# Reading a Nanobody Interface, One Replacement at a Time

The target is a putative sterol carrier protein from Clostridia, a family best known for binding lipids. The binder is a nanobody, a single antibody domain that reaches out with three loops, CDR1 to CDR3, held on a framework. Both the structures and the verdicts on binding here come from computation; nothing has been measured at the bench.

Target sequence: MSVKEEIYSFCEKMNTDPGHMEDKDLTFQVNLKESGPIQMVIKDAQITVYEDCPHTPELTLTISDDDYSKLLKNQLNTTVGLMTGKVKVDRVDKALRLLEVVKQYY

Starting nanobody sequence: QVQLVESGGGSVQAGGSLRLSCAASGSTASSYNMAWFRQAPGKGREGVAVILDRPYYADAVKGRFTISQDNAKNTLYLQMNSLKPEDTAMYYCAAFKVEYDPNTGNIWITELYWGQGTQVTVSS

In silico complex, binder last:
Amino acid sequence: MSVKEEIYSFCEKMNTDPGHMEDKDLTFQVNLKESGPIQMVIKDAQITVYEDCPHTPELTLTISDDDYSKLLKNQLNTTVGLMTGKVKVDRVDKALRLLEVVKQYY
Amino acid sequence: QVQLVESGGGSVQAGGSLRLSCAASGSTASSYNMAWFRQAPGKGREGVAVILDRPYYADAVKGRFTISQDNAKNTLYLQMNSLKPEDTAMYYCAAFKVEYDPNTGNIWITELYWGQGTQVTVSS
Repeated sequence: MSVKEEIYSFCEKMNTDPGHMEDKDLTFQVNLKESGPIQMVIKDAQITVYEDCPHTPELTLTISDDDYSKLLKNQLNTTVGLMTGKVKVDRVDKALRLLEVVKQYY
Repeated sequence: QVQLVESGGGSVQAGGSLRLSCAASGSTASSYNMAWFRQAPGKGREGVAVILDRPYYADAVKGRFTISQDNAKNTLYLQMNSLKPEDTAMYYCAAFKVEYDPNTGNIWITELYWGQGTQVTVSS
């Protein structure tokens, strides 16, 4: 399964149980080192995937495909990953708030 | 509350060395974990080194940078040797707290504070 397929699957899971996304509106972009950029928008307790990245993101992450796959599977130590540059972010505070939402779906 | 002041930045030729310091102050300063980040122009902010149970380093700096801490002074250090032009960045000290989640085994950041940064410039 490709990392993009894993992203769609994770987002479908989030949309099936959307309560954790209430008041968590955020446009974020993941610059996958191998697969290229992909954008997600959390709005009104829904998450939508945009492969063409049409919006200006509030948060941009840069990460390898393999490490993002591990992150989605709760197999990446995100604190160490952030502190050692495996995950590069432009807004660390927003990245932490996003991770707080994501961890509810593991 | 914690305040962080970085120092020791400057300009150096490739192959040179610099030592960064970050002094933490405030009534609870001794209770925070500390780390170094950096941000080059037009790039995201990336972790460089942290002390948790042991030191951890970004791959790009392993063997060249050494993180250390003086707990008596609440001061974090970064010894940077064999500097390269790609090390040019604003270097930030971070102070943070974590919680261990026994249900998942994960370590989550619960508080995070930043210094103002110190510039490191490495010329060819």

Residues are numbered straight along each chain, so nanobody numbers will not match the usual antibody schemes.

Each mutant is compared with the template, the best design so far. A mutant predicted to be better becomes the new template; otherwise the template stays.

## How the starting design sits

The nanobody lies against two target helices and the loops beside them. Much of the contact is greasy: binder F37, V50 and F96 pack on target M83, while W108, I109, L112 and W114 cover a patch that includes L96, L99 and V92. Framework residues R45, G47 and V48 add backbone hydrogen bonds, and E46 forms a salt bridge with target K88. Further along CDR3, N106 hydrogen-bonds to target N74, in a more polar stretch running from N74 to T79.

## Along the CDR3 loop

Q: Binder V98 sits in CDR3 and makes only light contact with target T79. Explain what V98N does to the binding of the nanobody.

A: It is predicted to impair binding, so the template stays. N98 has no steady contact with the target. Asparagine is more polar than valine, and probably gives up a small greasy contact without finding a partner to repay it.

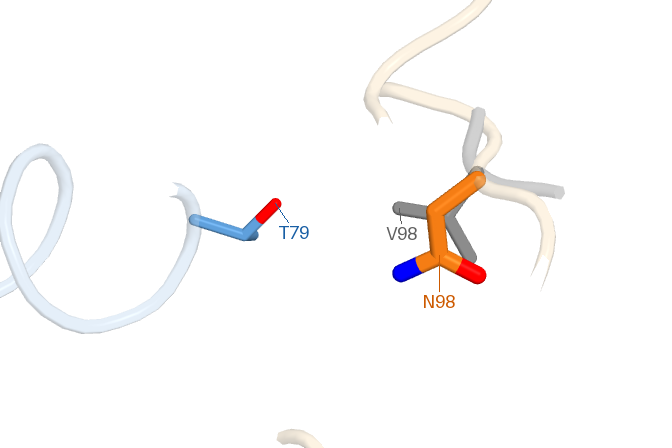
Close-up of V98N near target T79, with the old side chain in gray, the new one in orange and the target in blue. Here and below, any dashes link polar atoms that lie close in one sampled model; the discussion ignores those that don't recur across predictions.

Q: L112, near the end of CDR3, packs on target L96. How does L112Y change affinity for the target?

A: It probably lowers it, according to the model, and L112 is retained. The modelled position of Y112 is too uncertain to read contacts from. One plausible reason is size: tyrosine is much bulkier than leucine and may not fit the same space beside L96.

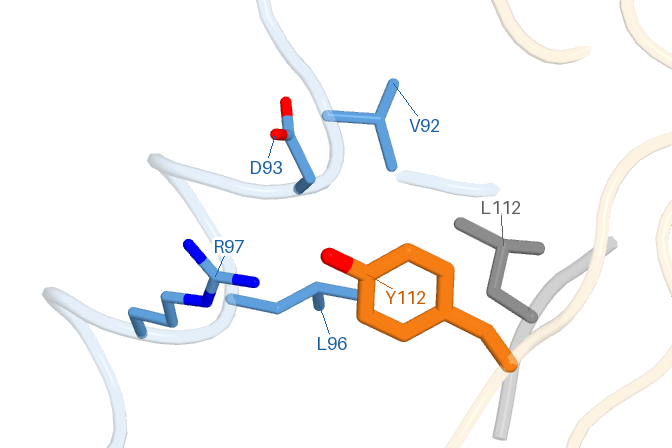
Close-up of L112Y, with target residues V92, D93, L96 and R97.

Q: Two CDR3 residues change together. T104 lightly touches target N74, and I107 makes a hydrogen bond to target T79 through its backbone. Classify the effect of T104S+I107Q on interface affinity: enhancing, neutral, or detrimental?

A: Enhancing, by prediction, and the double mutant becomes the template. Yet the listed contacts look the same: S104 still brushes N74, and Q107 keeps the backbone hydrogen bond. They do not explain the gain, and nothing here separates the two replacements. Perhaps glutamine simply suits this polar surrounding better than isoleucine.

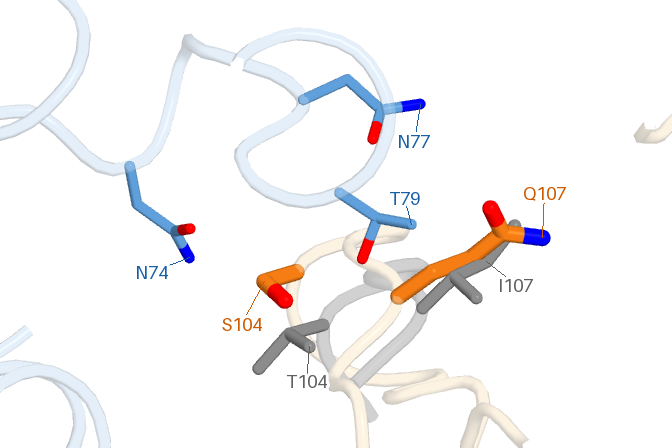
Close-up of T104S and I107Q, with target residues N74, N77 and T79.

Q: Back to V98, still lightly touching target T79. Does V98T do anything to binding at all?

A: Not really; it is predicted to be neutral, and valine stays in the template. T98 keeps the same light touch on T79. Threonine is close to valine in size and shape, which may be why it is tolerated where asparagine is not.

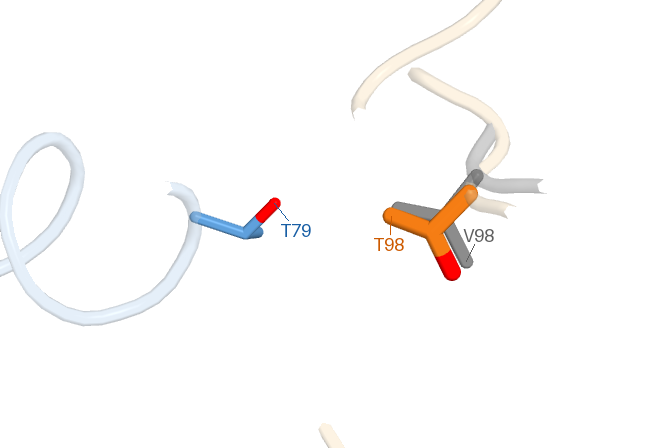
Close-up of V98T beside target T79.

Q: S104, now part of the template, only grazes target N74. We would like to know whether the S104F mutant should be considered a downgrade from the template.

A: No, it is expected to be essentially a lateral move, and S104 remains. F104 does pack on target N74, Q75 and L76. But two of those three are polar, so a greasy ring may gain little from covering them.

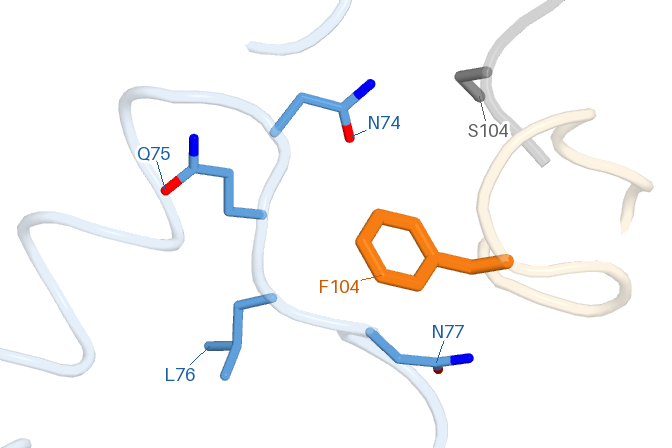
Close-up of S104F, the old binder laid onto the new pose, with target residues N74, Q75, L76 and N77.

Q: The same serine, with the same slight contact to N74, can take a different aromatic ring. Explain what S104Y does to the binding of the nanobody.

A: It is predicted to leave binding unchanged, so serine stays again. Y104 packs on target N74 and target Y106, while binder L112 loses its packing on target V92. The new contacts may be offset by that loss.

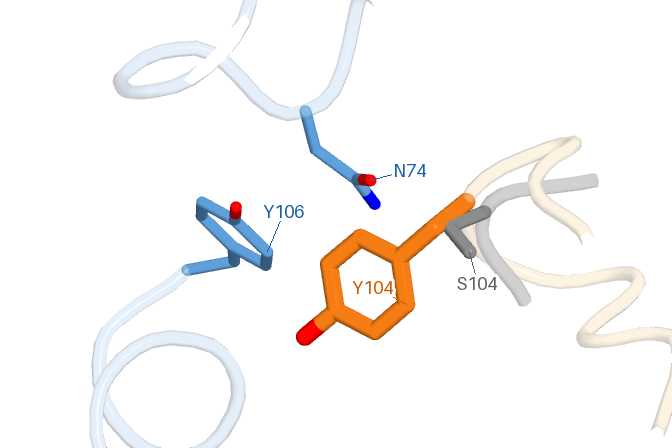
Close-up of S104Y, with target residues N74 and Y106.

## CDR1 and CDR2, around M83 and T84

Q: A35, in CDR1, lies lightly against target M83. How does A35N change affinity for the target?

A: It probably lowers it, in the model's view, and alanine is kept. N35 actually packs more fully on M83, so more contact is not better here. The likely trouble is polarity: an amide pressed against a greasy methionine gains little from it.

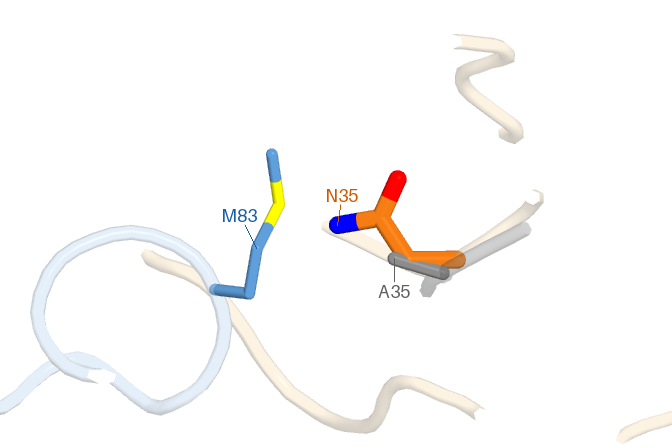
Close-up of A35N against target M83.

Q: A58, in CDR2, packs on target T84. Classify the effect of A58I on interface affinity: enhancing, neutral, or detrimental?

A: Detrimental, by prediction; the template keeps A58. I58 still packs on T84, and contacts elsewhere move both ways. Binder A35 packs on M83, E99 forms a salt bridge with target K103 and D101 hydrogen-bonds to N74, but V48 loses its backbone hydrogen bond with M83 and L112 its packing on V92. The contacts do not settle the matter, though the bulk of isoleucine may disturb the fit nearby.

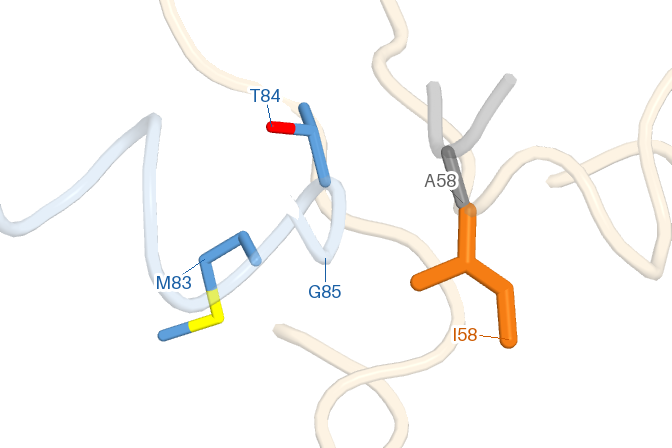
Close-up of A58I, with target residues M83, T84 and G85.

Q: Y56, also in CDR2, packs its ring on target V80. Does Y56N do anything to binding at all?

A: Not really; the prediction is neutral, and tyrosine stays. That is surprising, because N56 only grazes V80 and T84, and packing is also lost between A58 and T84 and between L112 and V92. The contacts would suggest a loss, so they do not explain this result.

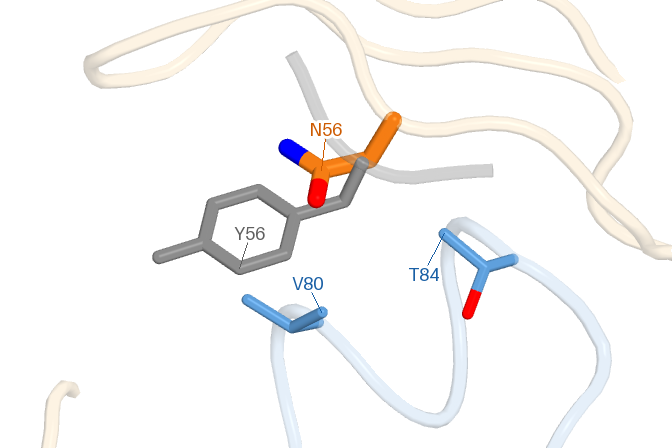
Close-up of Y56N, with target residues V80 and T84.

## CDR3 over the N74 to T79 stretch

Q: G105, in CDR3, has no side chain to offer and no steady contact with the target. We would like to know whether the G105V mutant should be considered a downgrade from the template.

A: No, it is predicted to be an upgrade, and V105 joins the template. V105 packs on target Q75, and its backbone hydrogen-bonds to N77. Nearby, V98 now packs on T79, S104 packs on N74 and D101 hydrogen-bonds to N74. A likely reason is that valine supplies a compact side chain where glycine had none.

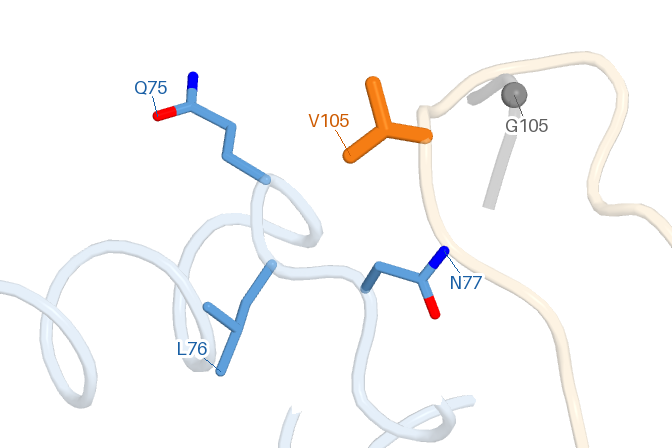
Close-up of G105V, the old binder laid onto the new pose, with target residues Q75, L76 and N77.

Q: F96, at the start of CDR3, packs its ring on target M83. Explain what F96M does to the binding of the nanobody.

A: It is predicted to enhance binding, and M96 enters the template. M96 itself only brushes target T79. Around it, A35 now packs on M83, L52 packs on T79, and the backbone of Q107 hydrogen-bonds to T78. In exchange, V48 loses its backbone hydrogen bond with M83, V98 its packing on T79, and N106 a hydrogen bond to the backbone of L76. Methionine is slimmer than phenylalanine, which may let its neighbors settle closer.

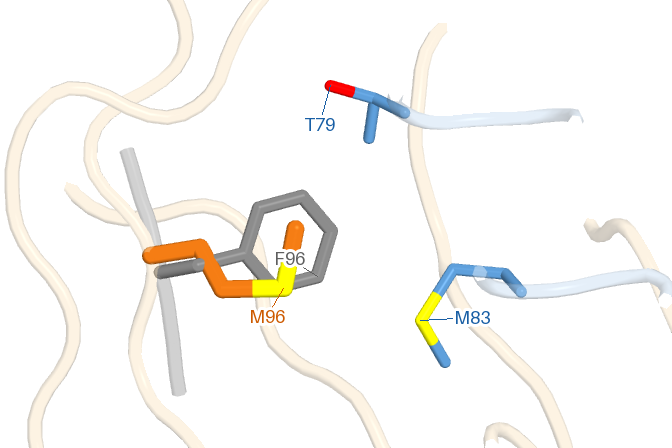
Close-up of F96M, with target residues T79 and M83.

Q: In the current template, N106 hydrogen-bonds to target N74 and T78 and packs on T78. Beside it, the Q107 side chain hydrogen-bonds to N77 and packs on it, while its backbone bonds to T78 and T79. How does N106H+Q107G change affinity for the target?

A: It probably lowers it, so the prediction goes, and the template stands. H106 packs on L76 and N77 and hydrogen-bonds to N77, while G107 keeps only a backbone hydrogen bond to T79. The hydrogen bonds from D101 and S104 to N74 also disappear. Losing polar side-chain contacts is a plausible cause, but the pair cannot say which replacement matters more.

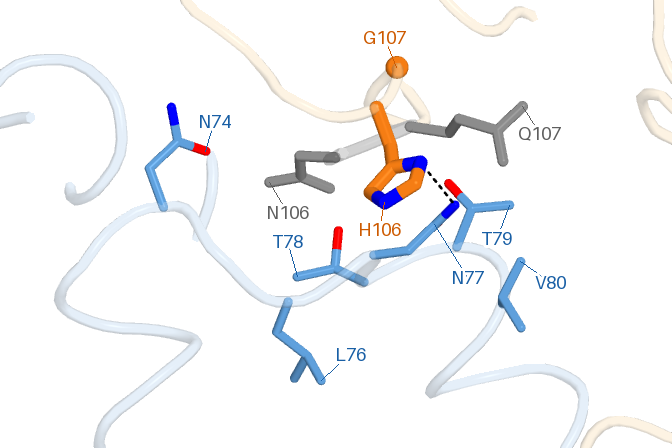
Close-up of N106H and Q107G, with target residues N74, L76, N77, T78, T79 and V80.

## CDR2 and its CDR3 neighbors

Q: D59, in CDR2, lightly touches target T84. Classify the effect of D59E on interface affinity: enhancing, neutral, or detrimental?

A: Neutral, by prediction, and aspartate is kept. E59 makes the same light contact with T84. The charge is unchanged and the side chain only slightly longer, so little difference is to be expected.

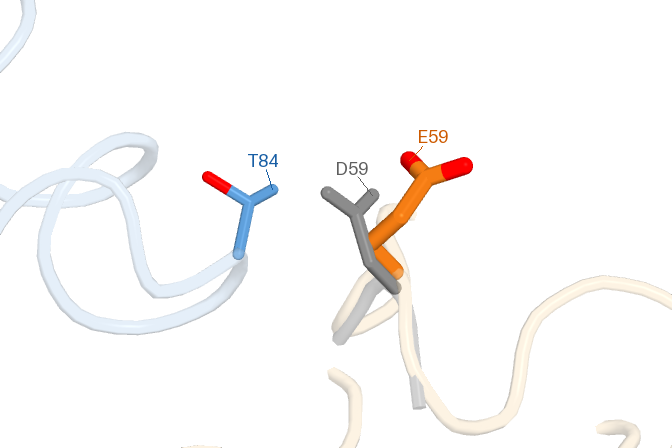
Close-up of D59E beside target T84.

Q: A58 returns, now only skimming target M83 and T84. Does A58P do anything to binding at all?

A: Not really; it is modelled as neutral, so alanine remains. P58 packs on T84, but this extra contact brings no predicted gain. Proline is less bulky than isoleucine, which may be why it is better tolerated here.

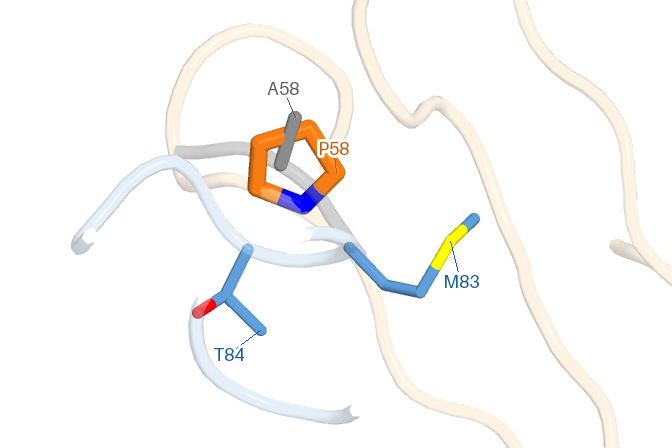
Close-up of A58P, with target residues M83 and T84.

Q: Y57, in CDR2, lightly touches target M83 and T84, while N106 holds its hydrogen bonds to N74 and T78. We would like to know whether the Y57P+N106L mutant should be considered a downgrade from the template.

A: Yes, a downgrade, and by prediction a large one; neither replacement is kept. P57 touches the same residues as before. L106 packs on N74, Q75, L76 and N77 but loses the hydrogen bonds of N106. D101 and S104 lose hydrogen bonds to N74, and V105 its packing on Q75. Leucine cannot replace asparagine's side-chain hydrogen bonds, a likely part of the cost, though Y57P may contribute too.

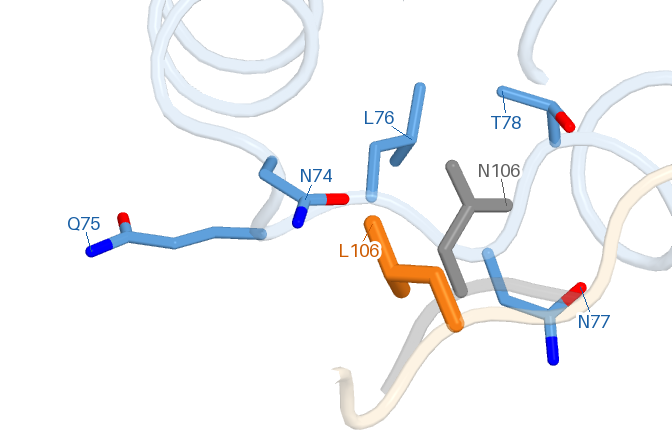
Close-up of N106L from the Y57P+N106L mutant, with target residues N74, Q75, L76, N77 and T78.

Q: I109, in CDR3, packs on target T79 and L96. Explain what I109L does to the binding of the nanobody.

A: It is predicted to impair binding, and isoleucine stays. L109 still packs on L96, and its backbone hydrogen-bonds to T79, but the side-chain packing on T79 is gone. M96 gains packing on M83, while L112 loses its own on L96. Leucine is just as greasy but differently branched, so shape is the likelier issue.

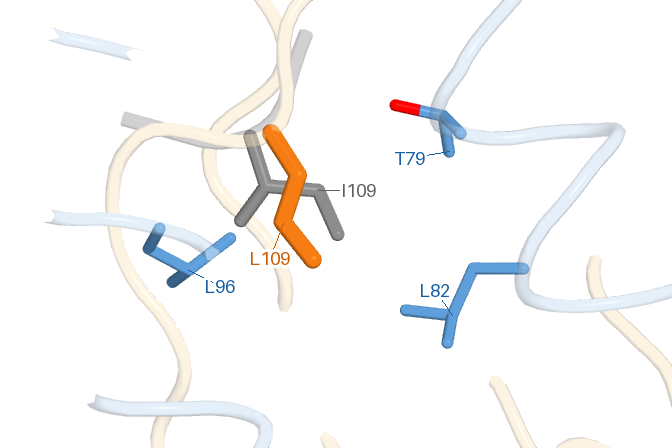
Close-up of I109L, with target residues T79, L82 and L96.

## The best design overall

The best design is the template carrying T104S, I107Q, G105V and F96M. It is predicted to bind far better than the starting nanobody, and its modelled interface is confident.

Final nanobody sequence: QVQLVESGGGSVQAGGSLRLSCAASGSTASSYNMAWFRQAPGKGREGVAVILDRPYYADAVKGRFTISQDNAKNTLYLQMNSLKPEDTAMYYCAAMKVEYDPNSVNQWITELYWGQGTQVTVSS

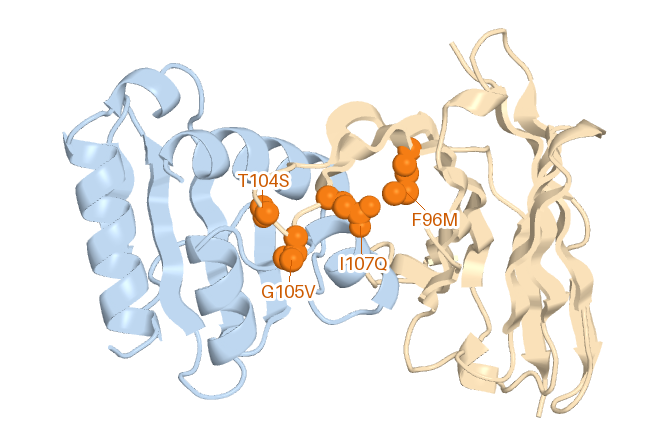
The whole final complex, target in pale blue and binder in pale orange, with the side chains that differ from the start as orange spheres.

## What this target wants from a binder

The predictions favor two kinds of surface side by side. Against target M83, V92, L96 and L99, they favor greasy side chains that fit closely. F37, V50, W108, I109, L112 and W114 fill this role, although only I109 and L112 are tested here, and both replacements are predicted to be worse. Position 35 favors small alanine over polar asparagine, and position 96 favors methionine over phenylalanine.

Over N74 to T79, the predictions favor side chains that can hydrogen-bond, with N106 and Q107 at the center. The evidence is suggestive rather than clean, since both were changed only alongside other residues. Polarity is not a rule for every position: valine is favored over glycine at 105, and 98 accepts valine or threonine but not asparagine. At 104, larger aromatic rings add contact but no predicted benefit.

The CDR2 edge near V80 and T84 is more forgiving. Y56N, D59E and A58P are all predicted to be neutral, though bulky isoleucine at 58 is not. The main things to avoid are polar groups against M83, poorly fitting bulk, and the loss of hydrogen bonds around N74 to T79. More contact alone is a poor guide.